# Side-chain changes in a minibinder against a bacterial thioredoxin

The target is a thioredoxin from a Dehalococcoidia bacterium, one of a family of small redox proteins.

Target sequence: MEMIAEQDFDSEVLQSKSLVFACFVTRWCRSCYPTCLFADELEKAYHGRVKFVRVDVGEIPRLSAGYRIMAVPTILLFKDSQPVKRLLGFQDLQSLRRLLESVIERKAAQPEELDESPEA

Starting binder, 88 residues: SLYYKALYMFFYFDIKKNNEDIDKEELEEVLEFVKKVVEKNIKKLKKSSKEEIKKILRENLFKKLKDYLGEEEIESLYEDVAEFIKNQ

Predicted structure:
Amino acid sequence: MEMIAEQDFDSEVLQSKSLVFACFVTRWCRSCYPTCLFADELEKAYHGRVKFVRVDVGEIPRLSAGYRIMAVPTILLFKDSQPVKRLLGFQDLQSLRRLLESVIERKAAQPEELDESPEA
Amino acid sequence: SLYYKALYMFFYFDIKKNNEDIDKEELEEVLEFVKKVVEKNIKKLKKSSKEEIKKILRENLFKKLKDYLGEEEIESLYEDVAEFIKNQ
Repeated sequence: MEMIAEQDFDSEVLQSKSLVFACFVTRWCRSCYPTCLFADELEKAYHGRVKFVRVDVGEIPRLSAGYRIMAVPTILLFKDSQPVKRLLGFQDLQSLRRLLESVIERKAAQPEELDESPEA
Repeated sequence: SLYYKALYMFFYFDIKKNNEDIDKEELEEVLEFVKKVVEKNIKKLKKSSKEEIKKILRENLFKKLKDYLGEEEIESLYEDVAEFIKNQ
């Protein structure tokens, strides 16, 4: 997942033609990295359909205030310049997949591509 | 697996945060020690209460981790790791 700088947020997120999965983090957030690890796995499966980005709200305080990011990690899905979904705190792979499918499936049915791994 | 990669990242970032200049090989040795302890105990950890998980982690990891982390941070780390394991 690419880290987005402040000057690039509007162009990379708000002006994106694709659905944007934005993971809001800070540098020293213990649970952010496991969440981002799962998001990186989903990025492989949704490449070309969903843009995945990380945003460091410790570096960009205006975004934490503007989107009311009260804790990290926080995930926002952006569609047409607007946050349409929000998840707070640590998220496992299945929760992130369900979030994405709920937005994508409003348009059309899709085959399930991600395997549910029992390995844990 | 992705689950174990996520689990070990809890330890990685705490150690790196508190030891930004740590030698790469030294960091890898500490993480390999953690990995071996967790793998040896994983079945018991997954069946245990959160408090028992923290006890197992404390008994097996404290002597190694105390060289890199403060005691209060280690206990906070055990809490978060135990919560992660229980939420599987």

The site covers the target's helical residues Arg30, Ser31, Tyr33, Pro34, Leu37, Phe38, Glu41 and Leu93, and loop residues Arg27, Trp28, Cys29, Phe90 and Asp92. The binder faces it mainly with helices 1 and 4.

All structures and binding effects here are computed, not measured. Each mutant is built from and compared with the reference, the best design so far.

## 1. Y3F

Binder Tyr3, in helix 1, rests on Ala120 at the end of the target chain. If the binder takes on Y3F, its engagement with the target is predicted to be enhanced. Phe3, lacking the hydroxyl, has no steady target contact, and the target's Pro34 now meets binder Met9 instead of Ala6. Helix 1 may settle differently, but the contacts do not clearly explain the gain. This mutant becomes the reference.

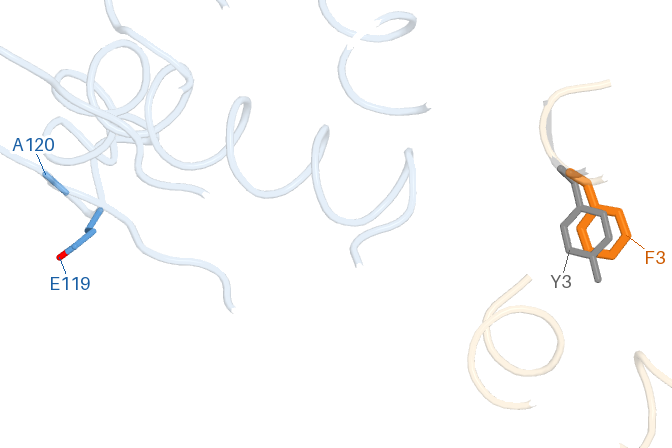
Y3F near target Glu119 and Ala120, with the old side chain gray, the new one orange and target residues blue. Each close-up shows one of several predicted models, with close polar atoms joined by dashes; the description keeps to bonds found in a majority of the models.

## 2. M9L/E73Q

Binder Met9, in helix 1, packs against target Tyr33, Pro34 and Leu37, while Glu73, in helix 4, only grazes target Arg30. Computed outcome of M9L/E73Q: it stabilizes the complex. Leu9 keeps the same partners, and Gln73 gains a backbone hydrogen bond with Arg30. That bond or leucine's lower flexibility could be responsible, as the effects are not separated. Both changes join the reference.

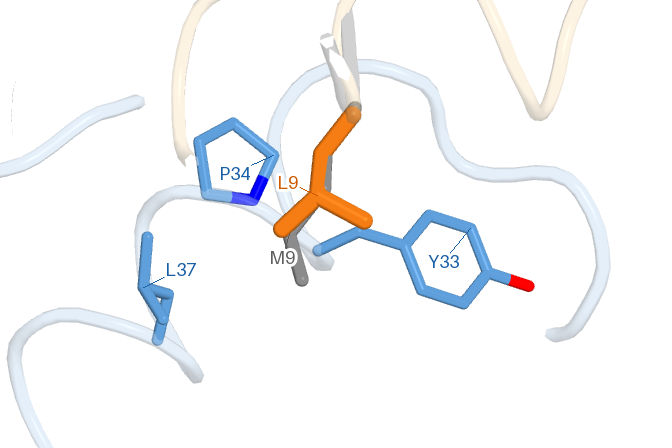
M9L with target Tyr33, Pro34 and Leu37.

## 3. F13I/L77Y

Binder Phe13, in helix 1, lies against target Trp28 and Tyr33, and Leu77, in helix 4, against target Arg30. The modelled interface after F13I/L77Y is plausibly far less stable. No reliable pose emerges, and this pair alone cannot show whether losing one ring or adding the other is the problem. The reference stands.

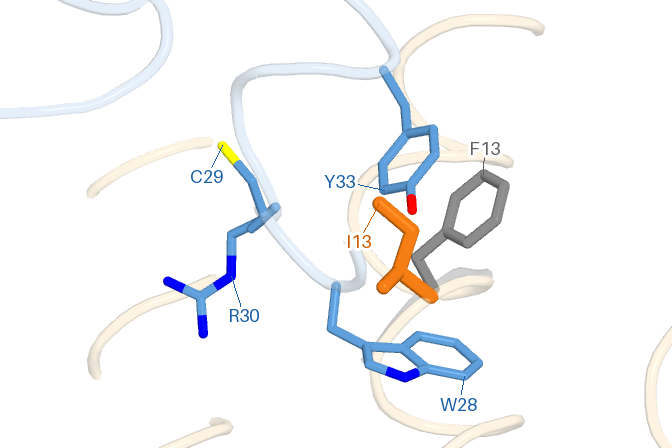
F13I laid onto the earlier pose, with target Trp28, Cys29, Arg30 and Tyr33.

## 4. L2F/D80Y

Binder Leu2 touches target Leu37, Phe38 and Glu41, while Asp80, in helix 4, packs on target Arg30 and forms a salt bridge with it. The predicted call on L2F/D80Y is that it sharply reduces binding. The binder cannot be placed with confidence. Tyrosine gives up the charge pairing and phenylalanine may crowd its neighbors, so either could be the cause. Neither is kept.

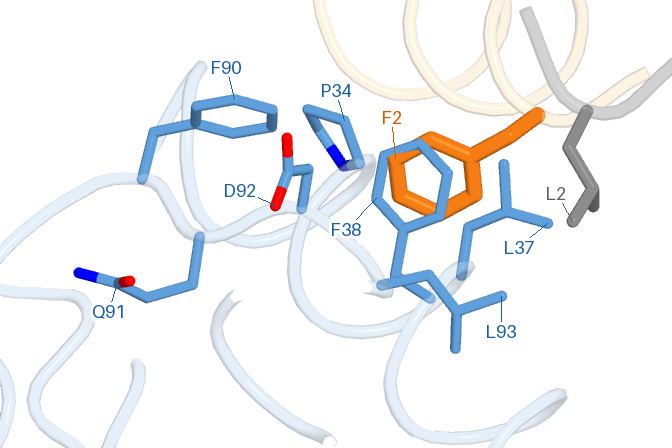
L2F laid onto the earlier pose, with target Pro34, Leu37, Phe38, Phe90 and Leu93.

## 5. K5L/L9V

Binder Lys5 brushes target Leu37, and Leu9, a turn along, sits on target Tyr33, Pro34 and Leu37. With K5L/L9V installed, the design is expected to be a far inferior binder. Its pose is uncertain. Valine may be too short to fill this hydrophobic patch, though K5L could also contribute. Both are dropped.

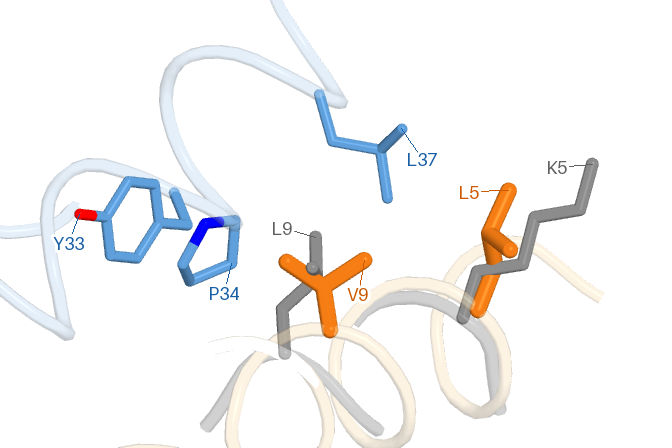
L9V and K5L with target Tyr33, Pro34 and Leu37.

## 6. Q73D

Binder Gln73 makes a backbone hydrogen bond with target Arg30. The model suggests that Q73D leaves affinity about where it was. Asp73 keeps that bond and adds no salt bridge, consistent with a contact that asks little of the side chain. The reference retains Gln73.

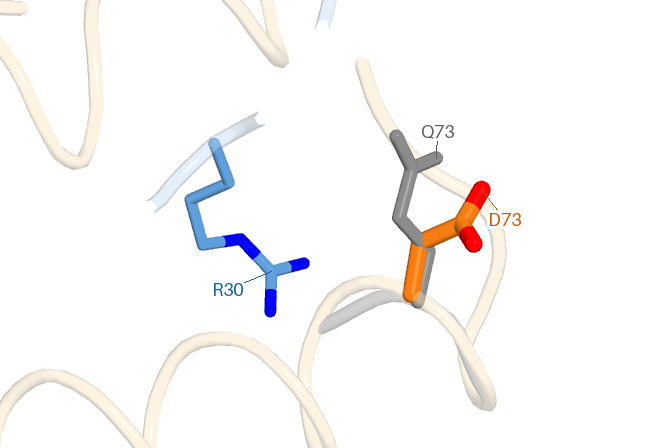
Q73D with target Arg30.

## 7. L77Y

Binder Leu77 packs against target Arg30. If the binder takes on L77Y alone, its predicted engagement is severely impaired. No dependable pose is found, so this change suffices to account for mutant 3. The bulky ring probably does not fit where the binder closes around the arginine. Leu77 stays.

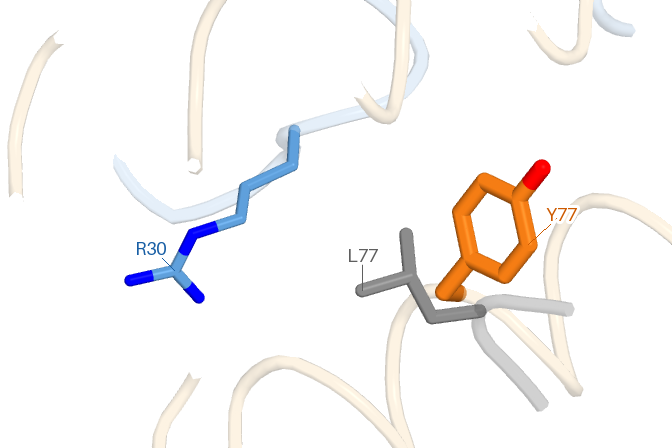
L77Y with target Arg30.

## 8. F10I/F13D

Binder Phe10, in helix 1, contacts target Arg30, Pro34 and Phe90, and Phe13 contacts target Trp28 and Tyr33. Predicted outcome of F10I/F13D: it greatly destabilizes the complex. The binding arrangement is unresolved. Isoleucine has less reach than phenylalanine, and aspartate puts a charge against aromatic rings, so both may cost packing. The reference is unchanged.

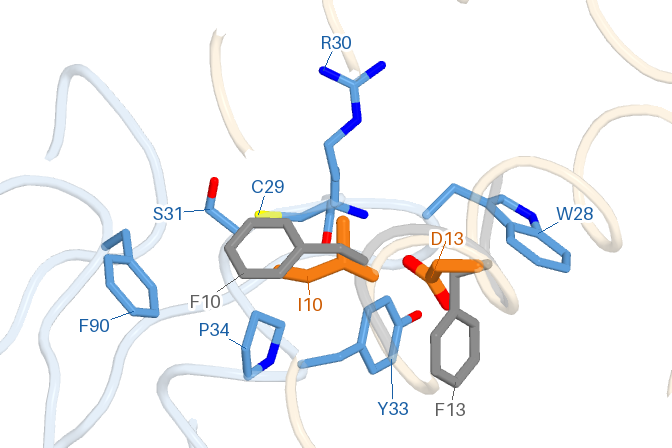
F10I and F13D laid onto the earlier pose, with target Trp28, Arg30, Tyr33, Pro34 and Phe90.

## 9. F10M

Binder Phe10 spans target Arg30, Pro34 and Phe90. The computed interface after F10M is plausibly much less stable. Met10 keeps Arg30 and Pro34 but misses Phe90.

Other contacts shift too. Binder Ala6 trades the target's Phe38 for Pro34, Leu9 leaves Pro34, and Gln73 loses its hydrogen bond. New packing by binder Lys5 on Leu37 and Phe84 on Pro34 does not compensate. A rigid ring seems to hold this region in register, and Phe10 remains.

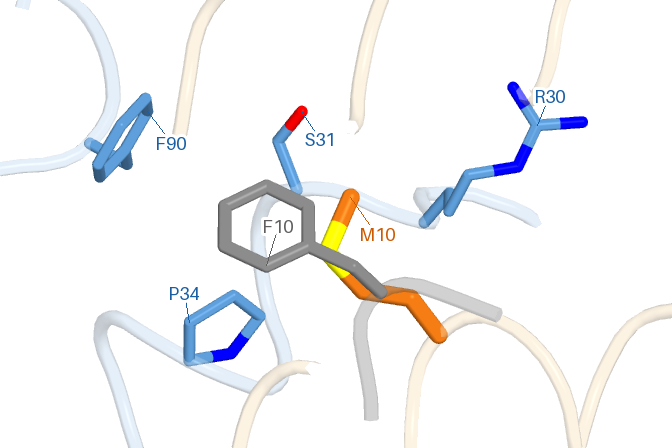
F10M with target Arg30, Ser31, Pro34 and Phe90.

## 10. K17R

Binder Lys17, in helix 1, lies against target Trp28. For K17R, the prediction is essentially no effect on binding. Arg17 packs on the same tryptophan, and either long, positively charged side chain can probably lie along the indole ring. The reference keeps Lys17.

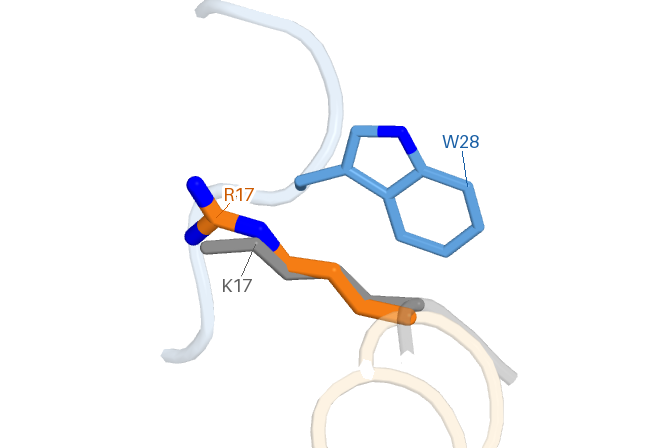
K17R with target Trp28.

## 11. A6Q

Binder Ala6, in helix 1, touches target Phe38. With A6Q installed, the design is predicted to be a much poorer binder. It has no convincing pose. Helix 1 likely comes too close to this nonpolar surface to admit a longer, polar side chain. Ala6 is retained.

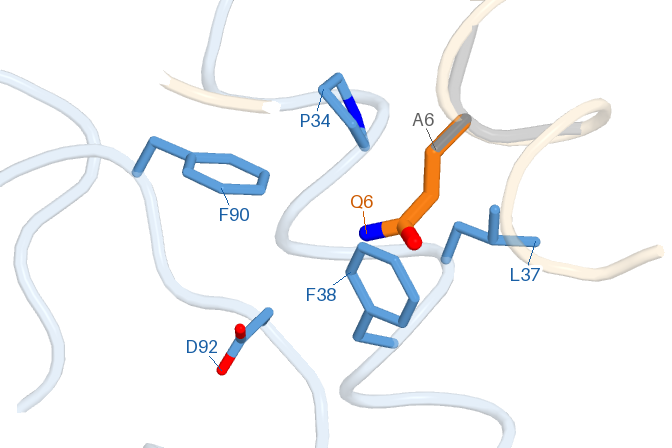
A6Q laid onto the earlier pose, with target Pro34, Leu37, Phe38, Phe90 and Asp92.

## 12. L9W

Binder Leu9 covers target Tyr33, Pro34 and Leu37. The model suggests that L9W leaves affinity far lower than before. Trp9 reaches Tyr33 and Pro34 but loses Leu37. Methionine and leucine both fit here, while the valine-containing mutant fared badly, so the patch appears to suit a medium-sized aliphatic group. Leu9 stays.

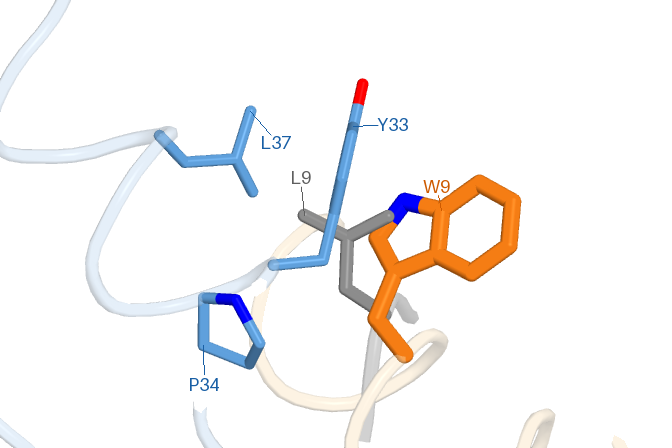
L9W with target Tyr33, Pro34 and Leu37.

## 13. F13I

Binder Phe13 packs against target Trp28 and Tyr33. If the binder takes on F13I alone, the model expects its engagement to be enhanced. Ile13 keeps those partners and adds target Arg30, while binder Glu20 comes to rest on Trp28. The compact, branched side chain may let this end of the helix sit more snugly. In mutant 3, L77Y evidently masked the benefit. This mutant becomes the reference.

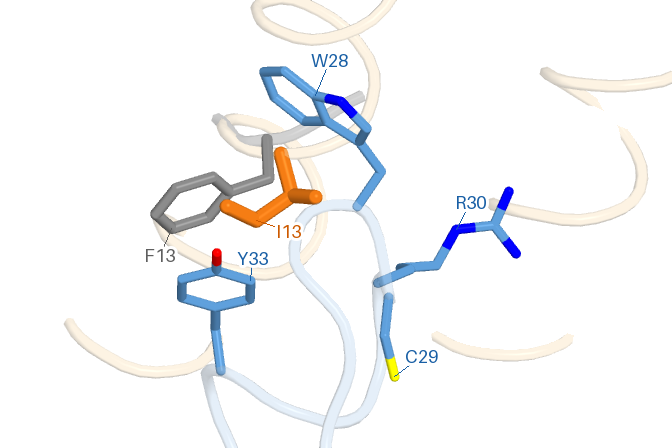
F13I with target Trp28, Cys29, Arg30 and Tyr33.

## 14. D14N

Binder Asp14, in helix 1, forms a salt bridge with target Arg30. Modelled outcome of D14N: it strongly destabilizes the complex. No trustworthy pose remains. Asparagine is nearly the same size but neutral, which points to the negative charge as the feature that matters. Asp14 is kept.

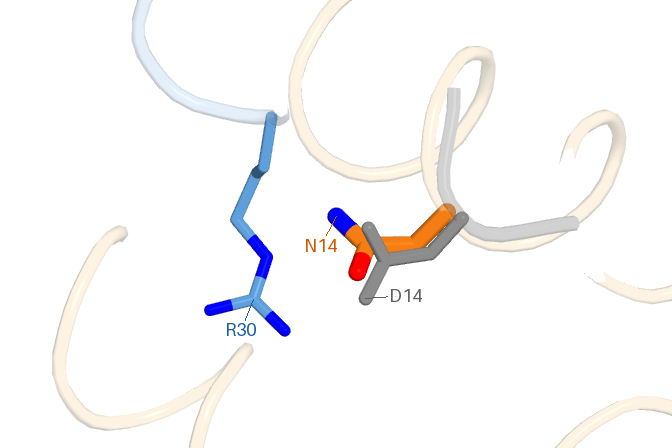
D14N laid onto the earlier pose, with target Arg30.

## 15. K17M/L77M

Binder Lys17 rests on target Trp28, and Leu77 on target Arg30. The predicted interface after K17M/L77M is plausibly far less stable. Met17 still meets Trp28, but Met77 only skims Arg30. Binder Lys16 also leaves Trp28, and Gln73 loses its hydrogen bond. Looser packing around the arginine and the lost positive charge at position 17 are both possible causes. Neither change is carried forward.

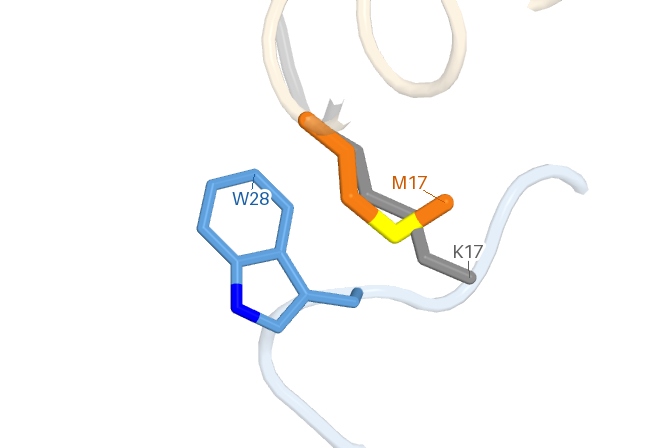
K17M with target Trp28.

## 16. I13E

Binder Ile13 sits among target Trp28, Arg30 and Tyr33. The computed call on I13E is that it greatly reduces binding. Glu13 touches Arg30 and Tyr33 but loses Trp28, and it forms no salt bridge with the arginine. The position apparently needs a nonpolar side chain, which also fits the result for the mutant carrying F13D. Ile13 remains.

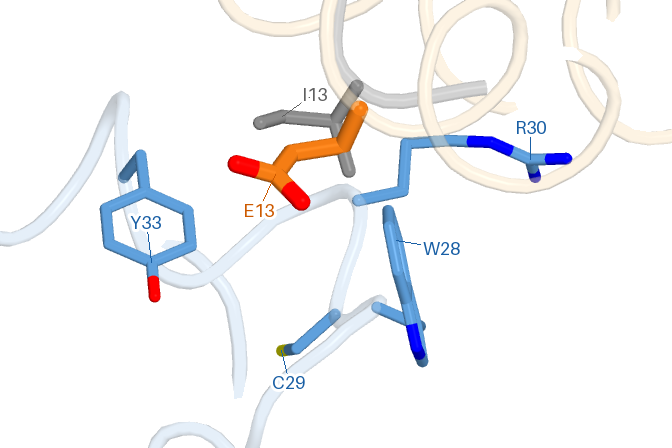
I13E with target Trp28, Cys29, Arg30 and Tyr33.

## 17. K5Y

Binder Lys5 makes only glancing contact with target Leu37. With K5Y installed, the design is expected to be an inferior binder. Tyr5 does pack on Leu37, so the contacts do not explain the decline. The reference keeps Lys5.

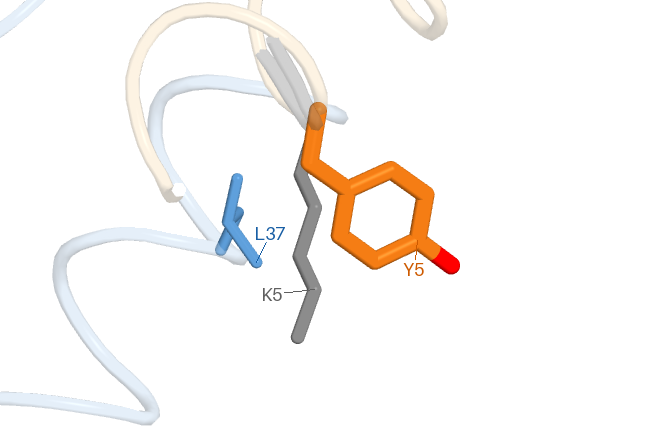
K5Y with target Leu37.

## 18. L2K/K5R

Binder Leu2 packs on target Leu37, Phe38 and Glu41, with Lys5 just reaching Leu37. The model suggests that L2K/K5R leaves affinity much lower than before. Lys2 keeps Leu37 and gains a salt bridge with Glu41 but loses Phe38, while Arg5 packs on Leu37. An exposed ion pair may be a poor trade for hydrophobic packing, although the effect of K5R is not isolated. Both are dropped.

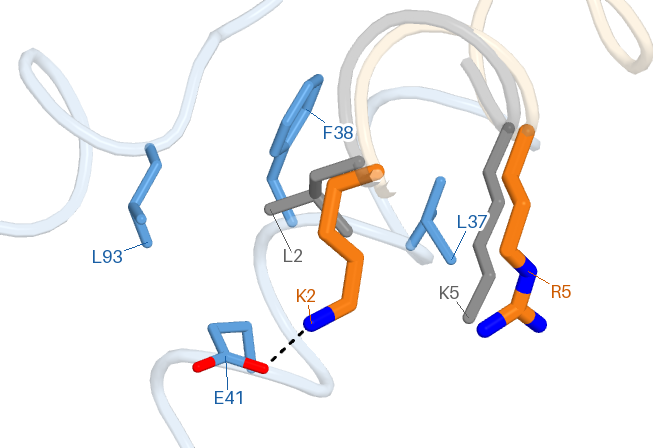
L2K and K5R with target Leu37, Phe38, Glu41 and Leu93.

## The final design

The best design is mutant 13, which carries Y3F/M9L/F13I/E73Q. It is predicted to bind far better than the starting design, and its interface is modelled with confidence.

Final sequence: SLFYKALYLFFYIDIKKNNEDIDKEELEEVLEFVKKVVEKNIKKLKKSSKEEIKKILRENLFKKLKDYLGEEQIESLYEDVAEFIKNQ

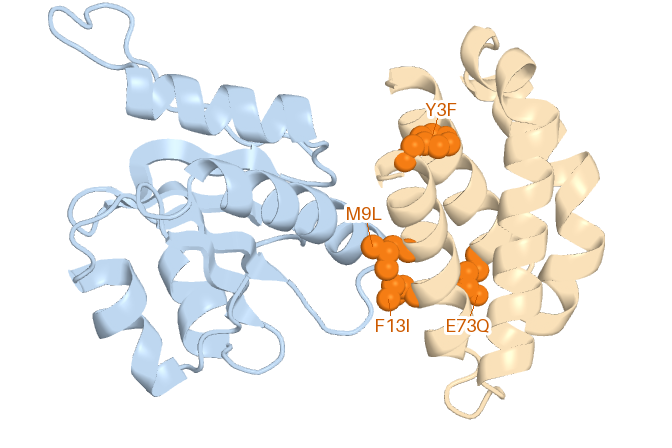
The final complex, with the target pale blue, the binder pale orange and side chains that differ from the start as orange spheres.

## What the predictions favor

The predictions favor a binder that surrounds the target's Arg30. Binder Asp14 and Asp80 supply salt bridges, Gln73 and Ser76 hydrogen bonds, and Phe10, Ile13 and Leu77 packing. Position 14 appears to need its negative charge and position 77 suits leucine, while position 73 accepts glutamine or aspartate.

Along the target's Tyr33, Pro34, Leu37, Phe38 and Phe90, they favor closely fitted nonpolar side chains: leucine at binder positions 2 and 9, a small alanine at 6, and phenylalanine at 10, with Phe84 adding packing from helix 4. At the target's Trp28, isoleucine is preferred at binder position 13, and lysine or arginine serves at 17. Binder Lys16 and Glu20 also rest on that ring, and Glu20 pairs with target Arg27.

The predictions argue against extra bulk at binder positions 6, 9 and 77, losing the ring at 10, an acid at 13 and neutralizing 14. Added contacts are not enough in themselves, since new packing at position 5 and a new salt bridge at position 2 both appear in mutants predicted to bind less well.